The target is a Crinkler (CRN) family protein from Phytophthora.

Target sequence: MSQAFFFLPFSQQEFDEALHHHDEKSGRTASELVCVGVYLGWNVYHGAVAPGKQWLSDQVRCIKRIDRSIDSLVGCLTSEEGEGKWPLTATARDIYVTAEIDTQTVQVLNENKLVLVRNIHGGVNARYLCLIERARLEVVEGKRRLKFYYVIGDSKANARGRKVESTGQDDVQWITDDGGYSLTLNEVNDSSVEVVFDSLASFESKEQARGHFIMFGHIVTRWDQLVMSSNLLTC

Starting minibinder sequence: SDDDSPEMDWEKVKLFLSLFKEADELIKASKSPDAPAWQRRLNNLAYLFWDYLYKKERRKAKRILRKYKALIKFIKRALA

This is the structural model for those sequences.
């Protein structure tokens, strides 16, 4: 339990730049995705991302058109019952290390923008900054687009400050620029939205990546069940 | 249980994705008035499968997978 670490609050520009960096990375790798199936109307795409030499990176993207208004879907995402619908982690290490993950809010930029630090305790202690943005509104060709992010991010000031503080003898590994999750709601018309779940994450092995695929599938199907008004059959 | 392993979880996922593609094709091609009801039953089984598999309730996930396969076979016969 180390709570002392270097942190400089993000400026608005630094926060937005970190999220734009994620979008650019996710967009560049999307051309390598291949369709691996369809379930519950979700088109599922999967691909290996060019890894940092030590880790296997995967991207999973799930796309579905839902016959509900964008305002209705936002209501599902912003309710307190919706907290568990979001991706649980920005890295596979959260899944396969211990359940001893410490999360602390280190900055609130506004009602929609947060920075958390997450500490993953295990054989090698890991730490990362998670940048969260809710309900980023864009207008594209007269139609609304809403974006939600839960991604690993950093700033040059923080990276530089950690180098000065660290003597290379820290037993904490900082994870920077490793991916995360995003959700995009693209308004099609007044009663229809294209929903895109995107997951970019790093793994130590194919088995971890497969476990994450199952977890991500669970997150998407729970969200689908909640918003599609499907009849439930309990077996 | 012979099917209680992480390796067998992945085999179930691969099988399910294949079956789900097959079911989607059957429903899209169907002009039966029963197609909406079949779709709802297939969807509920898919919801349960992912939930049980994630929670590592593997026996229950296997049972759901069998029900899914049986429903696909039923739909094929109804459309033949």
């Amino acid at each position: 339990m180390s709570q002392a670490f270097f942190f400089l609050p993000f400026s608005q520009q630094e926060f937005d730049e970190a999220l734009h960096h994620h979008d650019e990375k996710s967009g560049r790798t999307a051309s390598e995705l291949v369709c691996v199936g369809v379930y519950l109307g979700w088109n599922v795409y999967h691909g290996a991302v060019a890894p940092g030499k030590q880790w296997l990176s995967d991207q999973v993207r799930c796309i579905k058109r839902i016959d509900r208004s964008i305002d209705s879907l936002v209501g599902c995402l912003t309710s307190e019952e919706g907290e568990g619908k979001w991706p649980l982690t920005a890295t596979a290490r959260d899944i396969y290390v211990t359940a001893e993950i410490d999360t602390q809010t280190v900055q609130v930029l506004n009602e929609n923008k947060l920075v958390l630090v997450r500490n993953i305790h295990g054989g090698v202690n890991a730490r990362y900054l998670c940048l969260i943005e809710r309900a980023r509104l864009e207008v594209v060709e007269g139609k609304r687009r809403l974006k939600f992010y839960y991604v690993i991010g950093d700033s040059k000031a923080n990276a530089r400050g950690r180098k000065v503080e660290s003597t290379g003898q820290d037993d904490v590994q900082w994870i920077t620029d490793d991916g995360g999750y995003s959700l995009t709601l693209n308004e099609v018309n007044d009663s229809s939205v294209e929903v895109v779940f995107d997951s970019l994450a790093s793994f130590e092995s194919k088995e971890q990546a497969r476990g994450h695929f199952i977890m991500f599938g669970h997150i998407v199907t729970r969200w689908d069940q909640l918003v599609m008004s499907s009849n439930l059959l309990t077996c | 249980s012979d099917d209680d392993s992480p390796e067998m979880d992945w085999e179930k996922v691969k099988l399910f994705l294949s079956l789900f593609k097959e079911a989607d094709e059957l429903i899209k091609a169907s002009k039966s008035p029963d197609a909406p009801a079949w779709q709802r039953r297939l969807n509920n089984l898919a919801y349960l499968f992912w939930d049980y598999l994630y929670k590592k309730e593997r026996r229950k996930a296997k049972r759901i997978l069998r029900k899914y396969k049986a429903l696909i076979k039923f739909i094929k016969r109804a459309l033949a």

Every structure described here, and every gain, loss or tie, is calculated rather than measured.

F20I+R40P+L53K is predicted to bind worse than the starting design. Originally, binder Phe20 rests against target Val38, Tyr39 and Leu40, binder Leu53 meets target Ile214, and binder Arg40 has no stable partner. The variant cannot be placed reliably. A smaller hydrophobic side chain, a proline within the second helix and a charge beside Ile214 could each contribute.

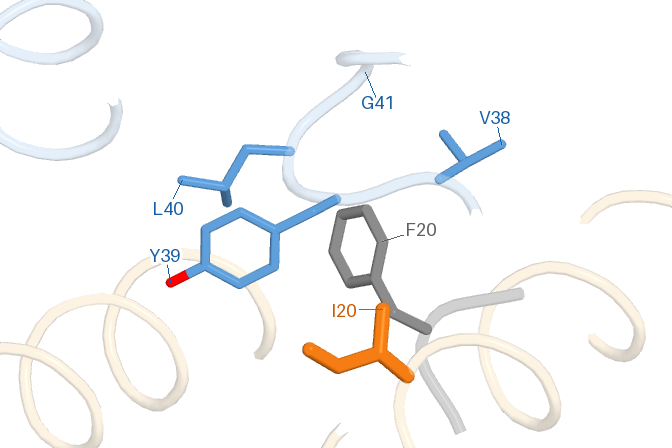
F20I beside target Val38, Tyr39 and Leu40, with the old side chain gray, the new one orange and target residues blue, as in all close-ups. Only one of the repeated predictions is pictured each time, with dashes for its possible hydrogen bonds; the text goes by what most predictions agree on, which may be fewer bonds.

D9T+V13I+D51E is predicted to bind far better and becomes the incumbent. The binder shifts: position 9 moves from grazing target Ile214 to lying against Arg210, Ile13 retains target Phe213, and Glu51 retains target His218. Binder Phe16 and Leu17 gain target Tyr39 and Gly37, respectively. Closer seating of the first helix may explain the gain, but no replacement can be credited individually.

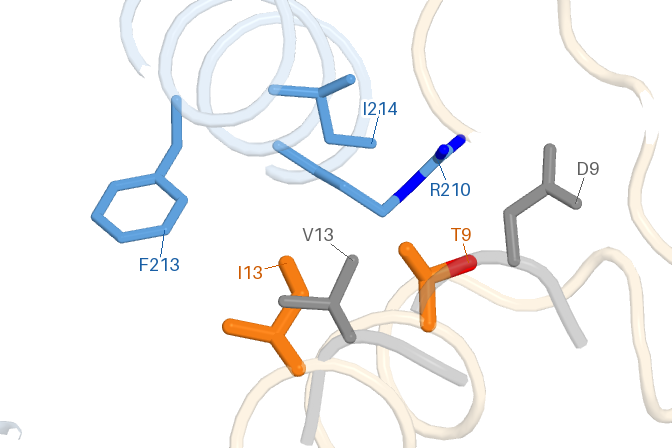
V13I and D9T with target Arg210, Phe213 and Ile214.

For F20L+Y47I+E51L, predicted binding is far worse, and no dependable arrangement emerges. In the incumbent, binder Phe20 and Tyr47 both contact target Leu40, Tyr47 hydrogen-bonds to target Asp224, and Glu51 adjoins target His218. The aliphatic substitutes offer neither aromatic faces nor polar groups, which may matter at this partly polar surface.

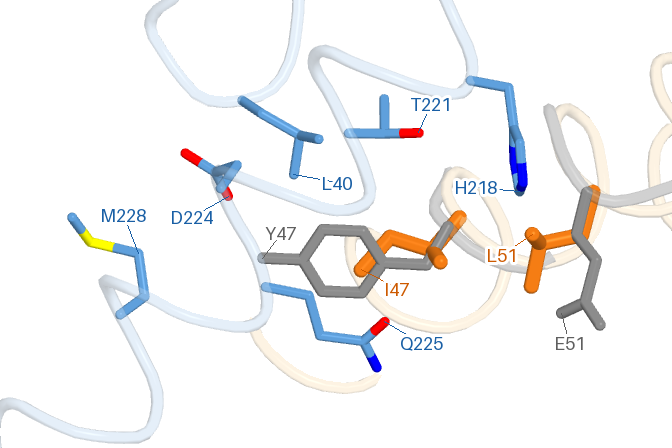
Y47I and E51L, laid onto the earlier design's pose, near target Leu40, His218 and Asp224.

D4N is predicted to bind worse. Binder Asp4, in the N-terminal loop, only brushes target Arg210, whereas Asn4 forms a backbone hydrogen bond with it. Losing a negative charge near the arginine may outweigh that bond.

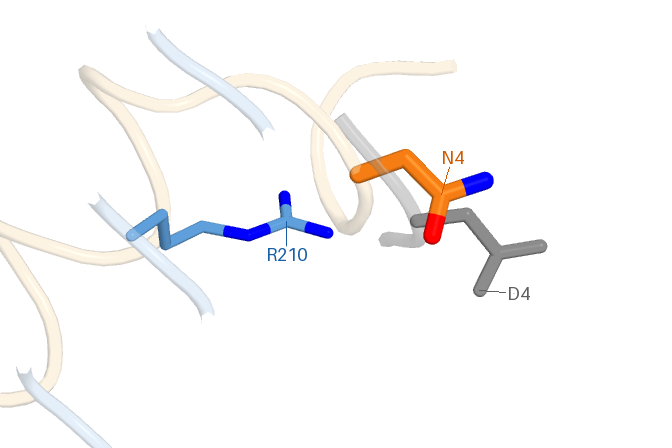
D4N next to target Arg210.

D4S+E7I is also predicted to bind worse. Neither new side chain holds a target contact. Binder Met8 gains target Arg210 and Ile214, but binder Thr9, Phe16 and Leu17 lose Arg210, Tyr39 and Gly37, respectively. This rearrangement, or the removal of acidic groups, may account for the decline.

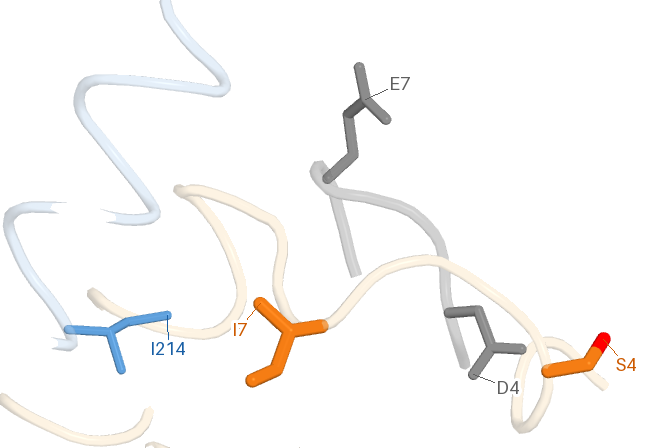
D4S and E7I with target Ile214, the old binder laid onto the new pose.

With Y47H+E51D+L53I, the binder is expected to bind far worse, and its position becomes uncertain. Histidine shortens the ring that spans target Leu40, Thr221, Asp224 and Gln225, while isoleucine alters the shape facing target Ile214. Asp51 was compatible with the starting interface, so the other replacements are likelier causes.

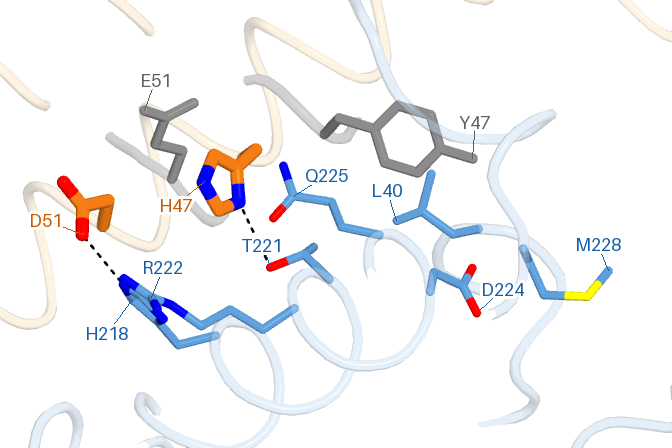
Y47H and E51D among target Leu40, His218, Asp224 and Gln225.

T9D+K14Q is predicted to bind better and is carried forward. The restored binder Asp9 contacts target Ile214 instead of Arg210, and binder Pro6 gains a backbone hydrogen bond to Arg210. Binder Arg58 no longer lies near that like-charged residue. Gln14, like Lys14, has no steady partner. Both replacements make the binder less positive, which may suit the Arg210 region.

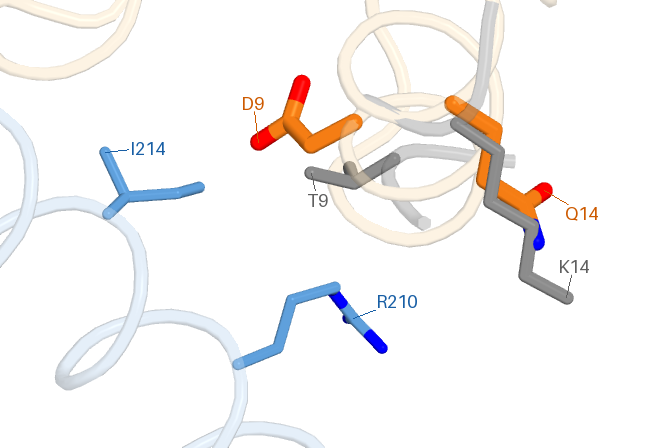
T9D and K14Q with target Arg210 and Ile214.

L17F is likewise predicted to bind better, giving a new incumbent. Binder Leu17 already lies against Val36, Gly37 and Tyr39 on a target strand. Phenylalanine keeps these and reaches target Val44, so its ring probably covers this hydrophobic patch more fully. The gain comes despite looser packing between binder Tyr47 and target Asp224, whose hydrogen bond persists.

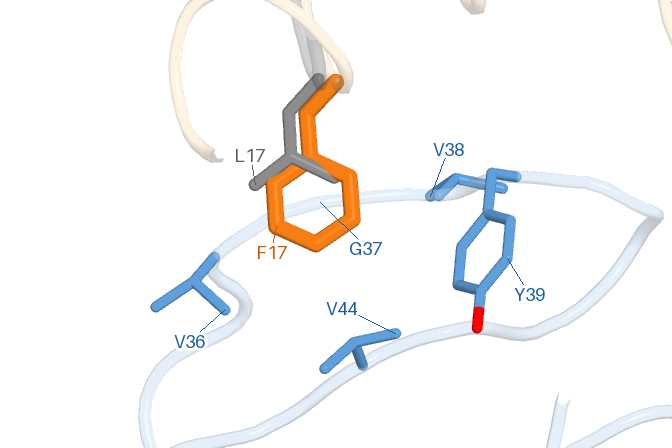
L17F against target Val36, Gly37, Tyr39 and Val44.

D9E+W10L+F17W is predicted to bind far worse and yields no trustworthy complex. It lengthens the binder side chain beside target Ile214, removes the indole against target Phe213 and enlarges the ring at position 17. Tryptophan may exceed the space that phenylalanine fills, although the loss of Trp10 is an equally plausible cause.

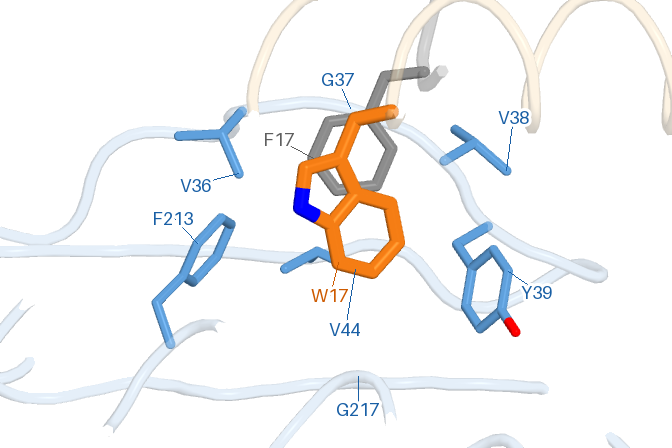
F17W near target Val36, Tyr39, Val44 and Phe213.

Predicted binding is worse with E51Y. Binder Tyr51 still contacts target His218, but the hydrogen bond from binder Tyr47 to target Asp224 disappears. The bulky ring may disturb the seating of the second helix, and it also gives up a carboxylate beside the histidine.

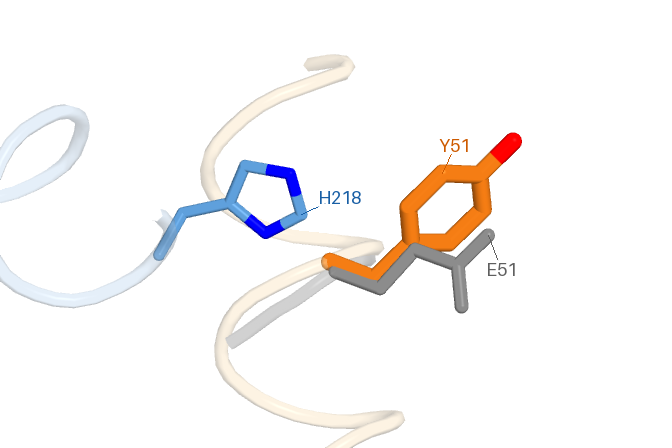
E51Y beside target His218.

Y47S+E51D+Y54F is predicted to bind worse. Binder Ser47 hydrogen-bonds to target Gln225 but gives up Leu40, Thr221 and the bond to Asp224. Binder Asp51 keeps target His218, and Phe54 adds target Ile95 to Met215 and His218. The surface vacated by the Tyr47 ring is the most evident cost, though the complex remains well defined.

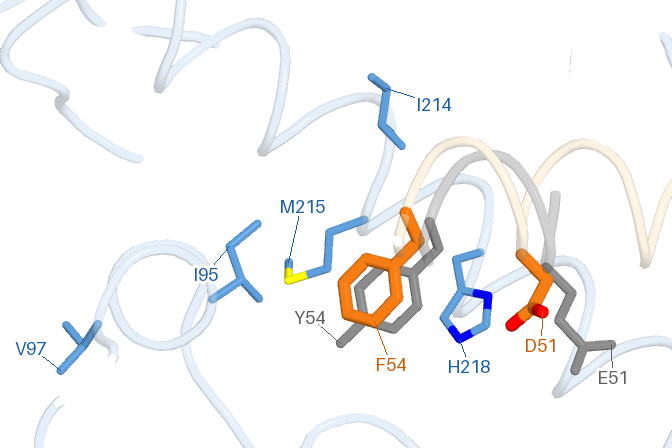
Y54F and E51D with target Ile95, Met215 and His218.

The P6V+F16L+W50D variant is expected to bind worse. Binder Trp50 bridges target Tyr39, Ile214, Gly217 and Thr221; of these, Asp50 keeps only Thr221, while gaining a hydrogen bond to His218. Binder Leu16 scarcely reaches Tyr39, and Val6 touches target Arg210 without the backbone bond. A new salt bridge from binder Glu7 to Arg210 apparently does not repay the lost hydrophobic coverage.

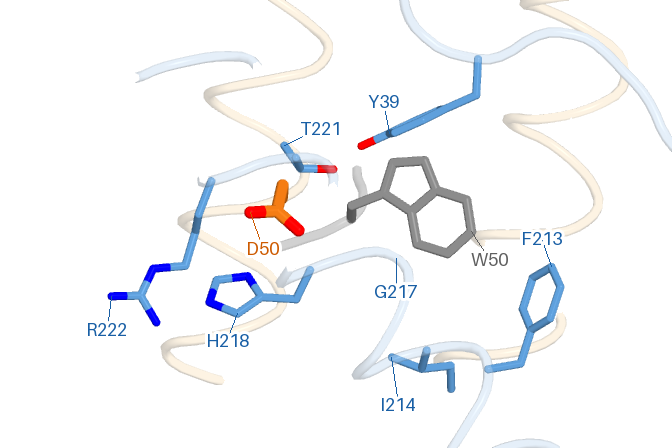
W50D among target Tyr39, Ile214, Gly217, His218 and Thr221.

A46K+L53K+Y54F is predicted to bind far worse, with no reliable placement. Lysines replace binder Ala46 and Leu53, which face target Leu40 and Ile214, and long, charged side chains probably fit these nonpolar partners poorly. Phe54 preserved its contacts in an earlier variant and is a less likely cause.

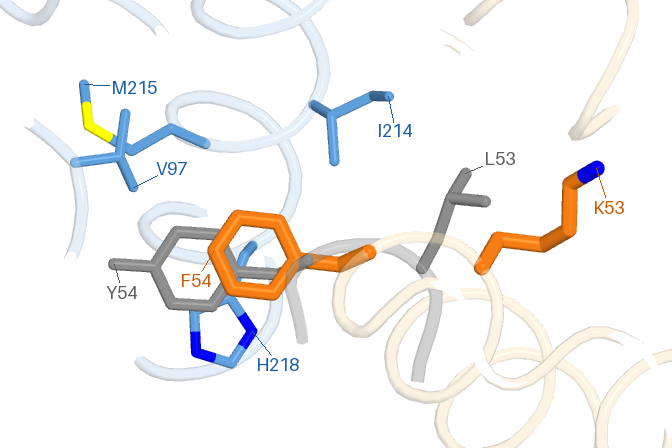
Y54F and L53K, laid onto the earlier design's pose, near target Ile214, Met215 and His218.

E7L leaves predicted binding about the same, and the incumbent stays. Binder Glu7 only skims target Arg210, and Leu7 skims both Glu207 and Arg210. Binder Trp10 gains contact with Arg210 as Pro6 loses its backbone bond there. Position 7 appears peripheral, with these small changes perhaps cancelling.

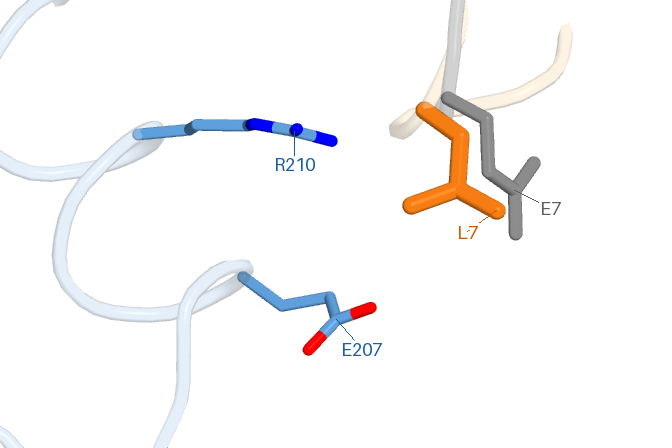
E7L near target Glu207 and Arg210.

For P6A+Y47F+L53H, the prediction is far worse binding, without a settled binding mode. Phenylalanine lacks the hydroxyl that binder Tyr47 offers target Asp224, histidine brings polarity against target Ile214, and alanine may loosen the backbone near target Arg210. Their separate effects are unresolved.

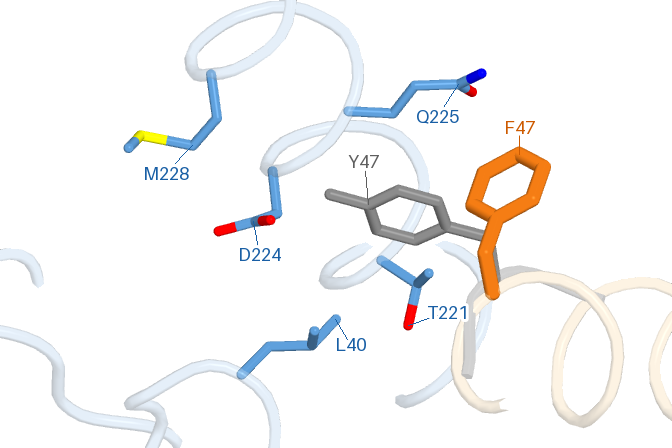
Y47F with target Leu40, Thr221, Asp224 and Gln225.

P6I+F16Y+Y54I is predicted to bind far worse, and the binder's location is again unclear. The variant changes the binder residue beside target Arg210, adds a hydroxyl near target Tyr39 and removes the ring against target Met215 and His218. That ring is a plausible loss, but the contacts do not establish the cause.

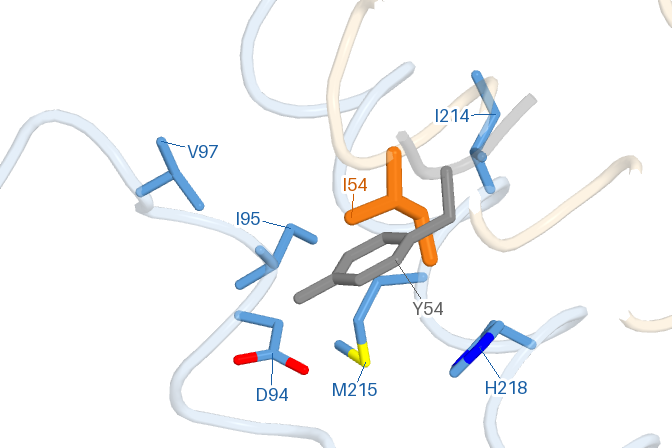
Y54I near target Ile214, Met215 and His218.

The best design overall carries V13I+K14Q+L17F+D51E, with position 9 back at aspartate. It is predicted to bind far better than the start, through a confidently modelled interface.

Final sequence: SDDDSPEMDWEKIQLFFSLFKEADELIKASKSPDAPAWQRRLNNLAYLFWEYLYKKERRKAKRILRKYKALIKFIKRALA

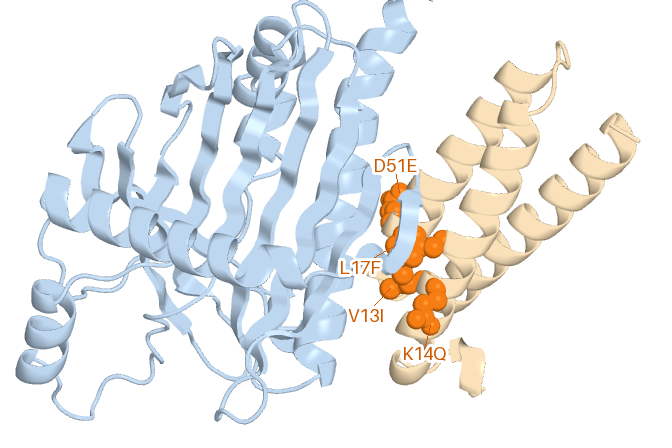
The final complex, with the target pale blue, the binder pale orange and side chains that differ from the start as orange spheres.

The predictions favor a binder whose two helices cover the target's Val36 to Leu40 segment and the helical face from Arg210 to Gln225. On the first helix, they favor Trp10 and Ile13 against target Phe213, Phe16 and Phe20 against target Tyr39, and Phe17 extending to target Val44. Phe17 is the only improvement isolated by a single replacement. Near target Arg210, they favor retaining binder Asp4, Pro6 and Asp9, while position 7 tolerates leucine.

On the second helix, the preferred pattern is a small Ala46 beside target Leu40, Tyr47 with both its ring and its hydroxyl for target Asp224, a broad Trp50 over target Gly217, and Leu53 against target Ile214. An acidic residue at 51 and an aromatic ring at 54 flank target His218. The predictions discourage shrinking the interface aromatics, placing charges against Leu40 or Ile214, putting a bulky ring at 51, and trading hydrophobic coverage for an isolated polar bond. Most of these preferences rest on combined replacements, so they support the overall pattern more firmly than any single position.